Student: The target is a bacterial monooxygenase, or one domain of it: MTTVLLQIDFPSQGPWKEEMSQAYAGLARQIADEPGLLWKIWTEDEAQGIAGGVYLFTDRTHAQDYLTRHEARLAGFGVTDIRARILDVNFPLSAQTQAPVR

Our starting minibinder is: SKNLSKEERKKLQIEADDLAIIVKKYIHGNFKEPLKKEFGKLGVSDEEFKKIYLDFLKKVDELITYLVFLNN

Here is the predicted structure of the unmutated complex.
């Protein structure tokens, strides 16, 4: 299994923190059922106005399929200027730093 | 009306969740701060407003879900 990392971030005016958790709880349930997704870390920075996530997928095909659908969904929420990258994982180095990349 | 399948209910819930996100982003950007200001004039603390506002957002979710399912 050759897992890949998906990084997404974008400008956001909020909501943040508990309001973000509340607003996106339904989306989080949808993403939890995503084919090939192993986990997602939801990220936010109110001071810089940046929201996003880091995802681990079982393979690049699942990551790319998800990214295509998610970019469209985010555009439907009014999100612009999405930065997205699908990256290979360096397993030996990641293992030394206790990363859950498998 | 007829009972919805598990897959049909899942699809409708996804639709409701996405619509709720759109609506709540609009509420956040246009109404949260004016409401907080007016409640403050009535003596509502920031901490109390936070609790009331989060509860209101839960009710928005409930209403949107109800309306989406009502049309099916």
């Amino acid at each position: 299994m050759t897992t890949v990392l998906l990084q997404i971030d974008f400008p956001s005016q909020g909501p943040w923190k508990e309001e973000m958790s509340q607003a996106y709880a339904g989306l989080a349930r949808q993403i939890a059922d995503e084919p090939g997704l192993l986990w997602k870390i939801w990220t936010e920075d109110e001071a810089q106005g940046i929201a996003g996530g880091v995802y681990l997928f079982t393979d690049r095909t699942h990551a790319q399929d998800y990214l295509t659908r998610h970019e469209a969904r985010l555009a439907g929420f009014g999100v612009t200027d999405i930065r997205a990258r699908i990256l290979d994982v360096n397993f030996p180095l990641s293992a030394q730093t206790q990363a859950p990349v498998r | 009306s007829k009972n919805l399948s598990k897959e049909e209910r899942k699809k409708l819930q996804i639709e409701a969740d996405d619509l709720a996100i759109i609506v709540k982003k609009y509420i956040h950007g246009n109404f949260k701060e004016p409401l907080k200001k007016e409640f403050g004039k009535l003596g509502v603390s920031d901490e109390e407003f936070k609790k009331i506002y989060l509860d209101f957002l839960k009710k928005v979710d409930e209403l949107i879900t109800y309306l989406v399912f009502l049309n099916n």

Where does it sit?

Tutor: On the target's helical residues from Glu18 to Gln30 and Arg73 to Phe77, plus the Gln13 to Pro15 loop. All structures and binding outcomes here are computed, not measured. Substitutions belong to the binder, and the partners they touch to the target.

Student: D17L+I22M+L54H changes residues touching Gly26, Phe77 and Glu18/Glu19, respectively. Does it gain or lose affinity?

Tutor: Predicted affinity falls sharply. No reliable pose emerges, so contacts cannot explain why.

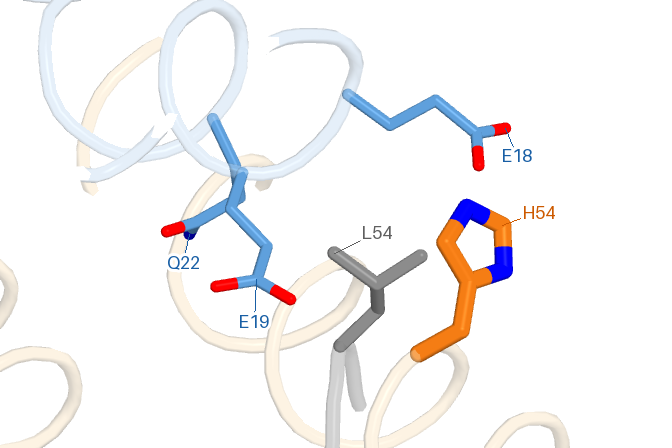
L54H overlaid on the earlier pose, old side chain gray, new orange, and target Glu18, Glu19 and Gln22 blue. Each close-up shows one of several predicted models, with close polar atoms joined by dashes; only those that persist from model to model count as bonds in the text.

Student: Asp18 touches Phe77, while Leu57 and Asp61 hydrogen-bond to Gln22. Does D18T+L57P+D61E make a better binder?

Tutor: No, a far worse one in prediction, with no dependable placement. Proline may disrupt the binder's second helix.

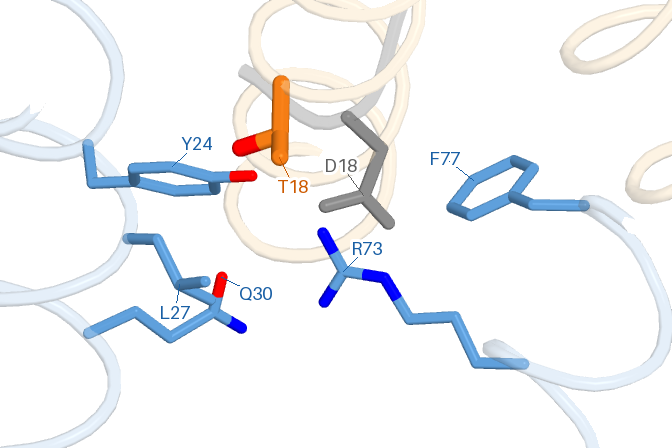
D18T near target Arg73 and Phe77.

Student: D18H+I21W alters two contacts with Phe77 and Ile21's with Tyr24. Would skipping it mean missing a better binder?

Tutor: No, predicted binding plunges and the pose is uncertain. Tryptophan may be too bulky.

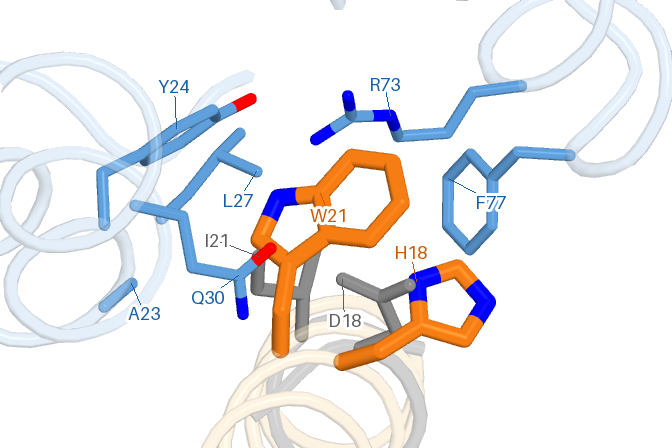
I21W and D18H near target Tyr24 and Phe77.

Student: Does I14S+D17E+I21M undermine the existing packing on Gln30, Gly26 and Tyr24/Phe77?

Tutor: Yes, modelled binding suffers badly, with no trustworthy pose. Losing two isoleucines may loosen the fit.

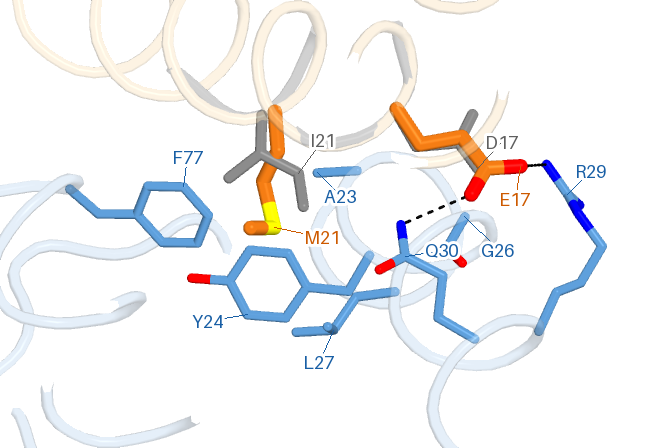
I21M and D17E near target Tyr24, Gly26 and Phe77.

Student: Lys24 hydrogen-bonds to Gln22, and His28 to Gln13's backbone. Which way does K24L+H28N move affinity?

Tutor: Far down, in prediction. Those bonds may matter, but no convincing pose is available to check.

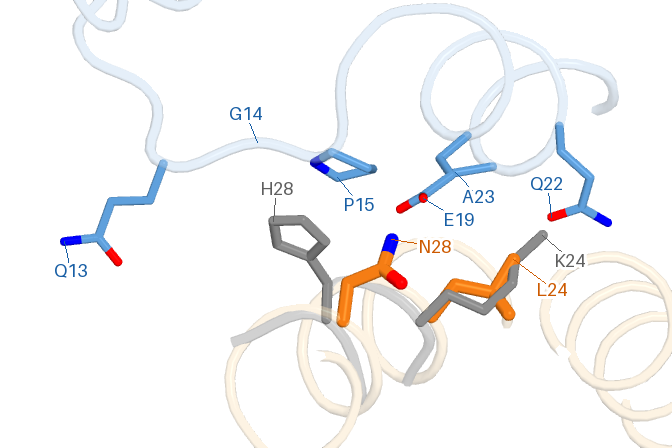
H28N and K24L overlaid on the earlier pose near target Gln13 and Gln22.

Student: Gly29 has no steady partner, and Leu54 rests against Glu18 and Glu19. Does G29R+L54F improve binding?

Tutor: Yes, it is predicted to, making this design the incumbent, our best so far. Binder Arg29 hydrogen-bonds to Gln13, Phe54 extends its packing to Gln22, and Tyr53 gains a hydrogen bond to Glu19. Either substitution could help by covering more of the site.

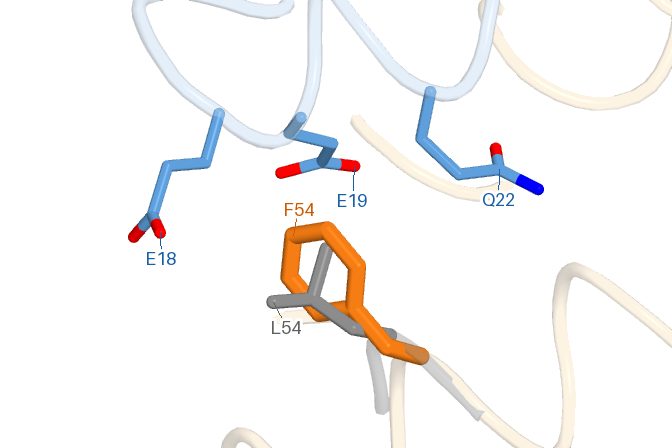
L54F near target Glu18, Glu19 and Gln22.

Student: I21L+R29M+L57F changes contacts with Tyr24/Leu27/Phe77, Gln13 and Glu19/Gln22. Can I drop it?

Tutor: Yes, expected binding declines steeply. Leu21 trades Leu27 for Ala23, Met29 loses the Gln13 hydrogen bond, and Phe57 only grazes Gln22. Shape and polar pairing probably both suffer.

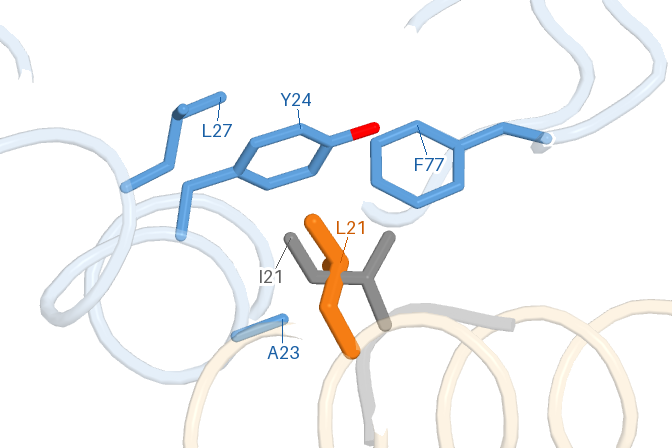
I21L near target Ala23, Tyr24, Leu27 and Phe77.

Student: K24V+R29H+F54H replaces hydrogen-bond donors to Gln22 and Gln13, plus the ring over Glu18, Glu19 and Gln22. Does it undermine the incumbent?

Tutor: Yes, severely, in the model. His54 bonds to Gln22, but both original bonds vanish, as does Lys50's salt bridge to Glu18. Those losses likely outweigh the gain.

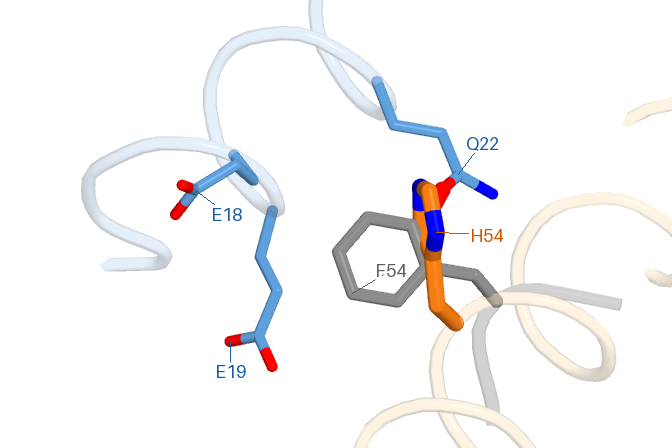
F54H near target Glu18, Glu19 and Gln22.

Student: Ile21 meets Tyr24, Leu27 and Phe77, Lys24 meets Gln22 and Ala23, and Thr65 has no regular partner. Does I21V+K24H+T65E gain or lose affinity?

Tutor: It gains predicted affinity and becomes the incumbent. Val21 keeps both aromatic partners, His24 lies against Gln22 and Ala23 without the hydrogen bond, and Glu65 stays unpaired. Compact valine may fit better, though the contacts don't explain the gain.

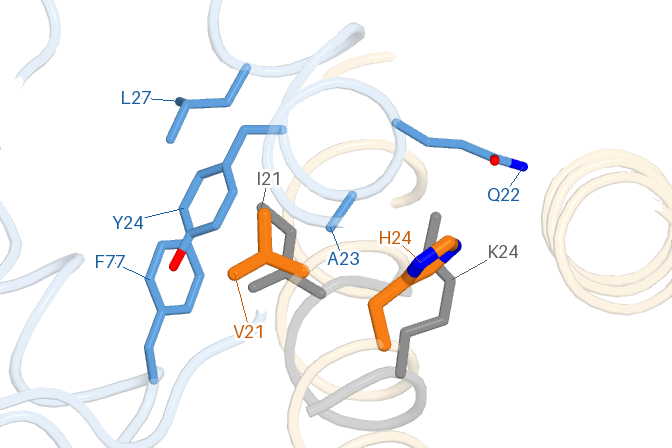
I21V and K24H near target Gln22, Tyr24 and Phe77.

Student: Asp17 contacts Gly26 and Gln30, and Phe54 contacts Glu18 and Glu19. Is D17N+F54R better?

Tutor: No, it is predicted to bind similarly, so the incumbent stays. Asn17 adds a bond to Gly26's backbone, while Arg54 leaves the glutamates and bonds to Gln22 through its own backbone. Gains and losses may cancel.

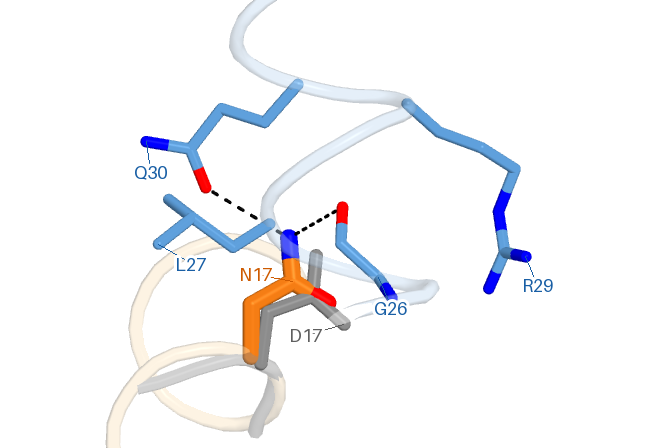
D17N near target Gly26 and Gln30.

Student: I14E+K32F+L57A alters packing on Gln30, a salt bridge to Glu19 and packing on Glu19. Would I miss anything by omitting it?

Tutor: No, modelled binding is far weaker. Glu14 adds a backbone bond to Gln30, but Phe32 merely touches Glu19, Ala57 leaves it, and Lys50's bridge to Glu18 breaks. Losing both charge pairs probably hurts.

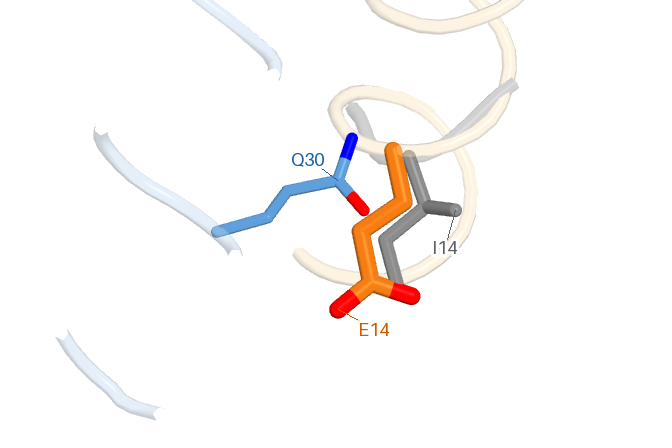
I14E near target Gln30.

Student: Ala20 grazes Ala23, Lys25 touches Phe77, and Leu57 touches Glu19. Does A20K+K25I+L57M undermine the incumbent?

Tutor: No, it improves predicted binding and becomes the incumbent. The new side chains only brush the target, while Phe54 shifts from Glu19 to Gln22, gaining a backbone hydrogen bond. The benefit may be indirect.

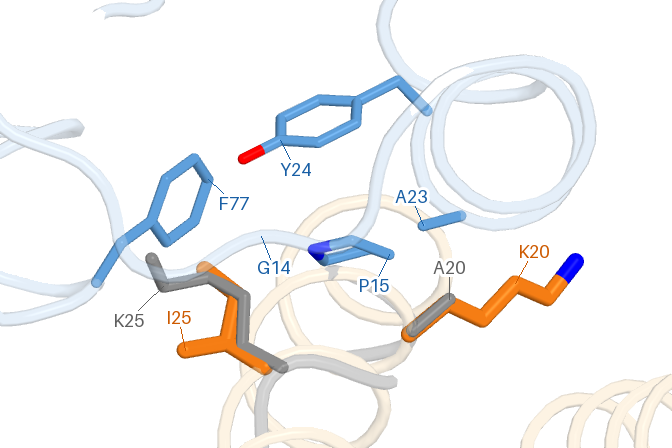
K25I and A20K near target Pro15, Ala23 and Phe77.

Student: Val21 now sits against Tyr24, Leu27 and Phe77, and His24 against Gln22 and Ala23. Does V21W+H24N raise or lower affinity?

Tutor: It greatly lowers predicted affinity. Trp21 also reaches Arg73 and Leu74, but Asn24 loses Gln22 and Asp18 loses Arg73 and Phe77. The big ring may displace its neighbours.

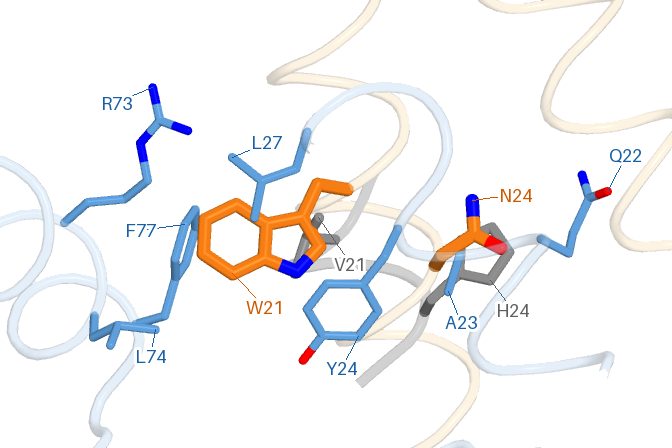
V21W and H24N near target Ala23, Tyr24 and Phe77.

Student: Asp18 leans on Arg73 and Phe77, and Lys58 skims Gln22. Does D18N+K58E bind better?

Tutor: No, computed binding is about level, and the incumbent stays. Asn18 keeps Phe77 and Glu58 still skims Gln22, suggesting neither original charge is essential.

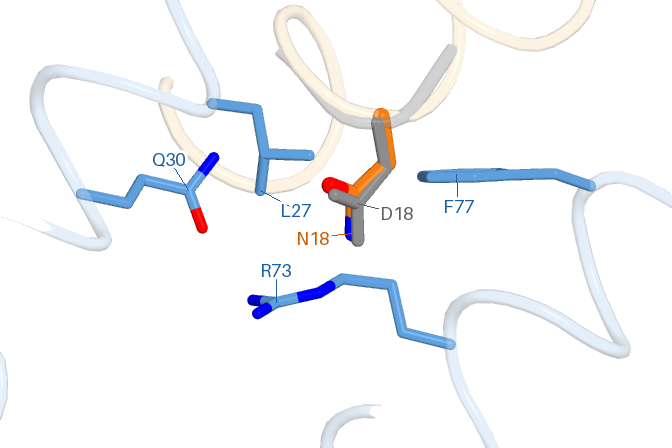
D18N near target Arg73 and Phe77.

Student: I14D+H24I+F54L replaces residues touching Gln30, Gln22/Ala23 and Gln22. Is it worth keeping?

Tutor: No, predicted binding drops heavily. Asp14 retains Gln30 and Leu54 reaches Glu18 and Glu19, but Ile24 hardly makes contact and Asp18 leaves Arg73 and Phe77. The binder's first helix may sit less well.

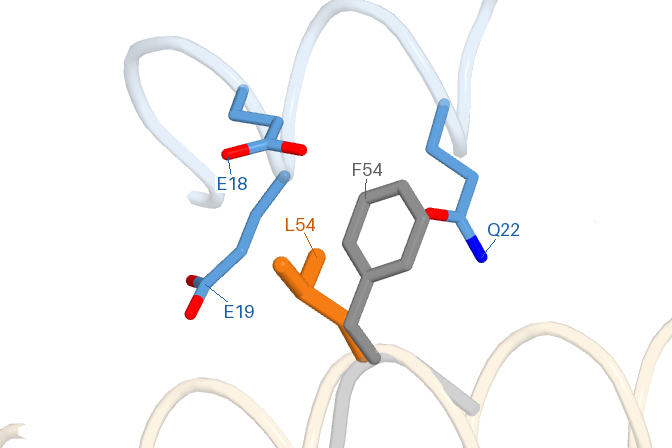
F54L near target Glu18, Glu19 and Gln22.

Student: Does D17S+V21E undermine what Asp17 does at Gly26 and Gln30, and Val21 at Tyr24, Leu27 and Phe77?

Tutor: Yes, expected binding is much poorer. Ser17 loses the Gln30 hydrogen bond and Glu21 loses Leu27. New salt bridges to Arg73 apparently cannot repay placing a charge on a hydrophobic patch.

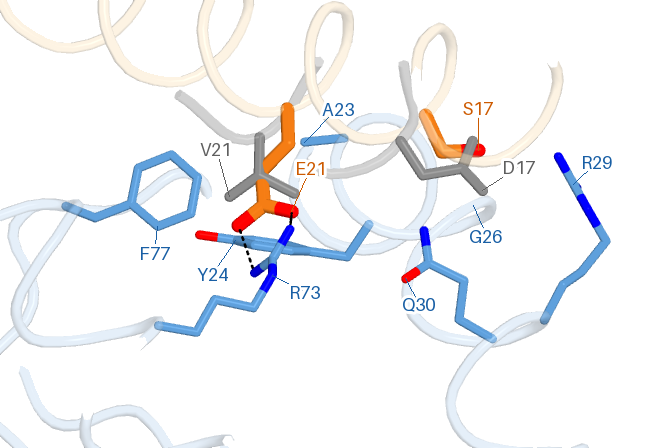
V21E and D17S near target Gly26, Arg73 and Phe77.

Student: Ile25 brushes Gly14, Pro15, Tyr24 and Phe77, Lys32 pairs with Glu19, and Lys58 grazes Gln22. Does I25N+K32A+K58L gain or lose affinity?

Tutor: The predicted loss is large. Asn25 hydrogen-bonds to Tyr24 and Leu58 stays marginal, but the Glu19 salt bridge and binder Arg29's bond to Gln13 disappear, plausibly weakening that end of the interface.

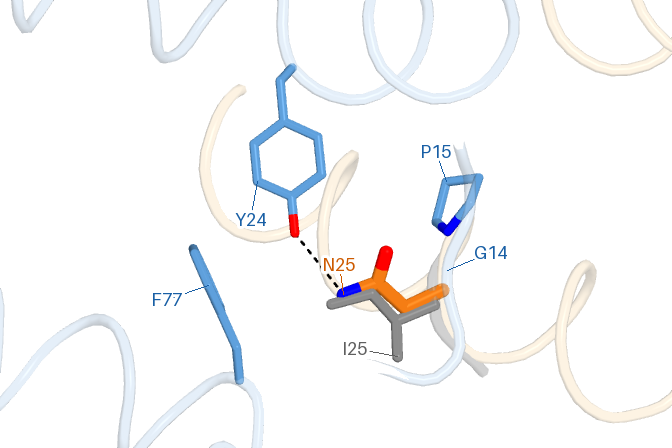
I25N near target Pro15, Tyr24 and Phe77.

Student: V21I+K50N+F54L changes contacts with the hydrophobic patch, Glu18 and Gln22. Is it a better binder?

Tutor: No, a worse one in prediction. Ile21 keeps valine's partners and Leu54 touches Glu18 and Glu19, but Asn50 gives up the Glu18 salt bridge, a likely cost.

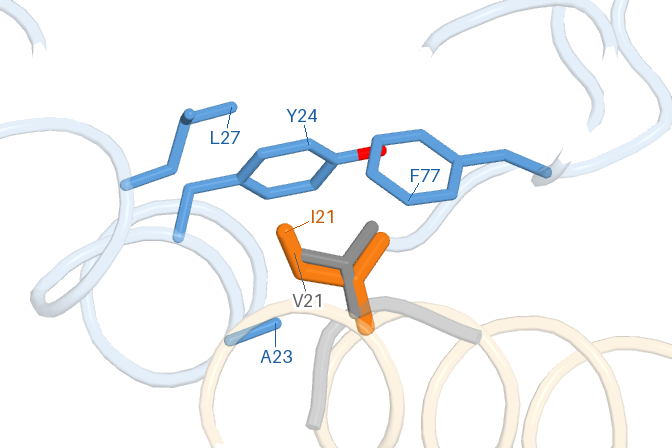
V21I near target Tyr24, Leu27 and Phe77.

Student: Val21 covers the Tyr24/Leu27/Phe77 patch, and Ile25 skirts it. Would dropping V21M+I25L sacrifice a better binder?

Tutor: No, modelled binding declines sharply. Met21 keeps those partners and Leu25 meets both rings, yet Asp17 loses its Gln30 bond and Asp18 leaves Arg73 and Phe77. Longer methionine may nudge the helix aside.

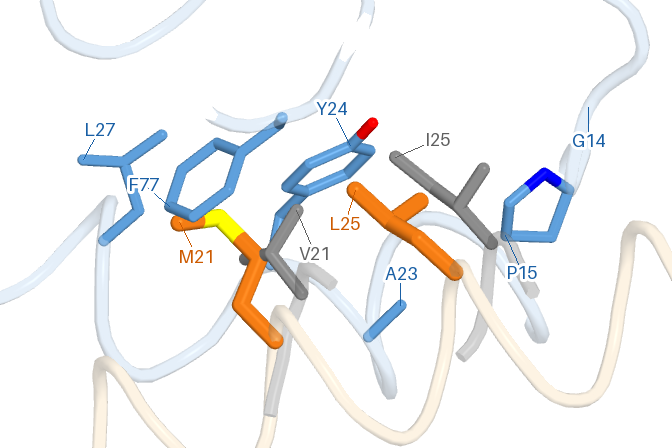
V21M and I25L near target Tyr24, Leu27 and Phe77.

Student: Which design is best overall?

Tutor: The one carrying G29R+L54F, I21V+K24H+T65E and A20K+K25I+L57M, with a confidently modelled interface and far better predicted binding than the start: SKNLSKEERKKLQIEADDLKVIVHIYIHRNFKEPLKKEFGKLGVSDEEFKKIYFDFMKKVDELIEYLVFLNN

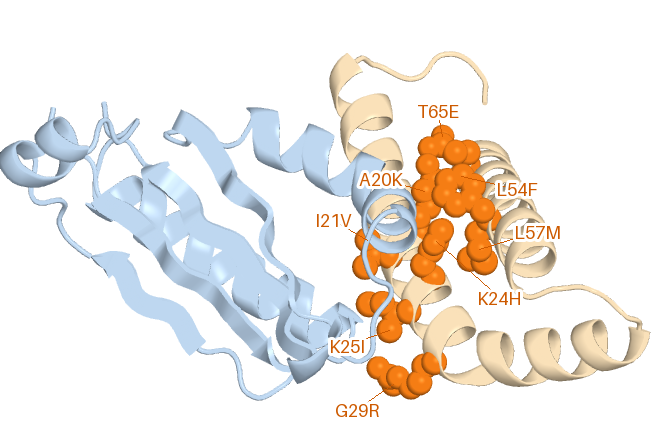
The final complex, target pale blue and binder pale orange, with substituted side chains as orange spheres.

Student: So what does this target want?

Tutor: The predictions favor compact, hydrophobic Val21 against target Tyr24, Leu27 and Phe77, flanked by binder Ile22 and aspartate or asparagine at 18. They favor Lys32 and Lys50 pairing with target Glu19 and Glu18, and binder His28 and Arg29 hydrogen-bonding to target Gln13. Binder rings His24, Tyr53 and Phe54 cover target Glu19, Gln22 and Ala23, while Ile14 and Asp17 hold target Gln30.

They disfavor bulk or charge at binder position 21, proline within a helix, and removing either paired lysine. Because the substitutions come in groups, each single-position preference remains an inference.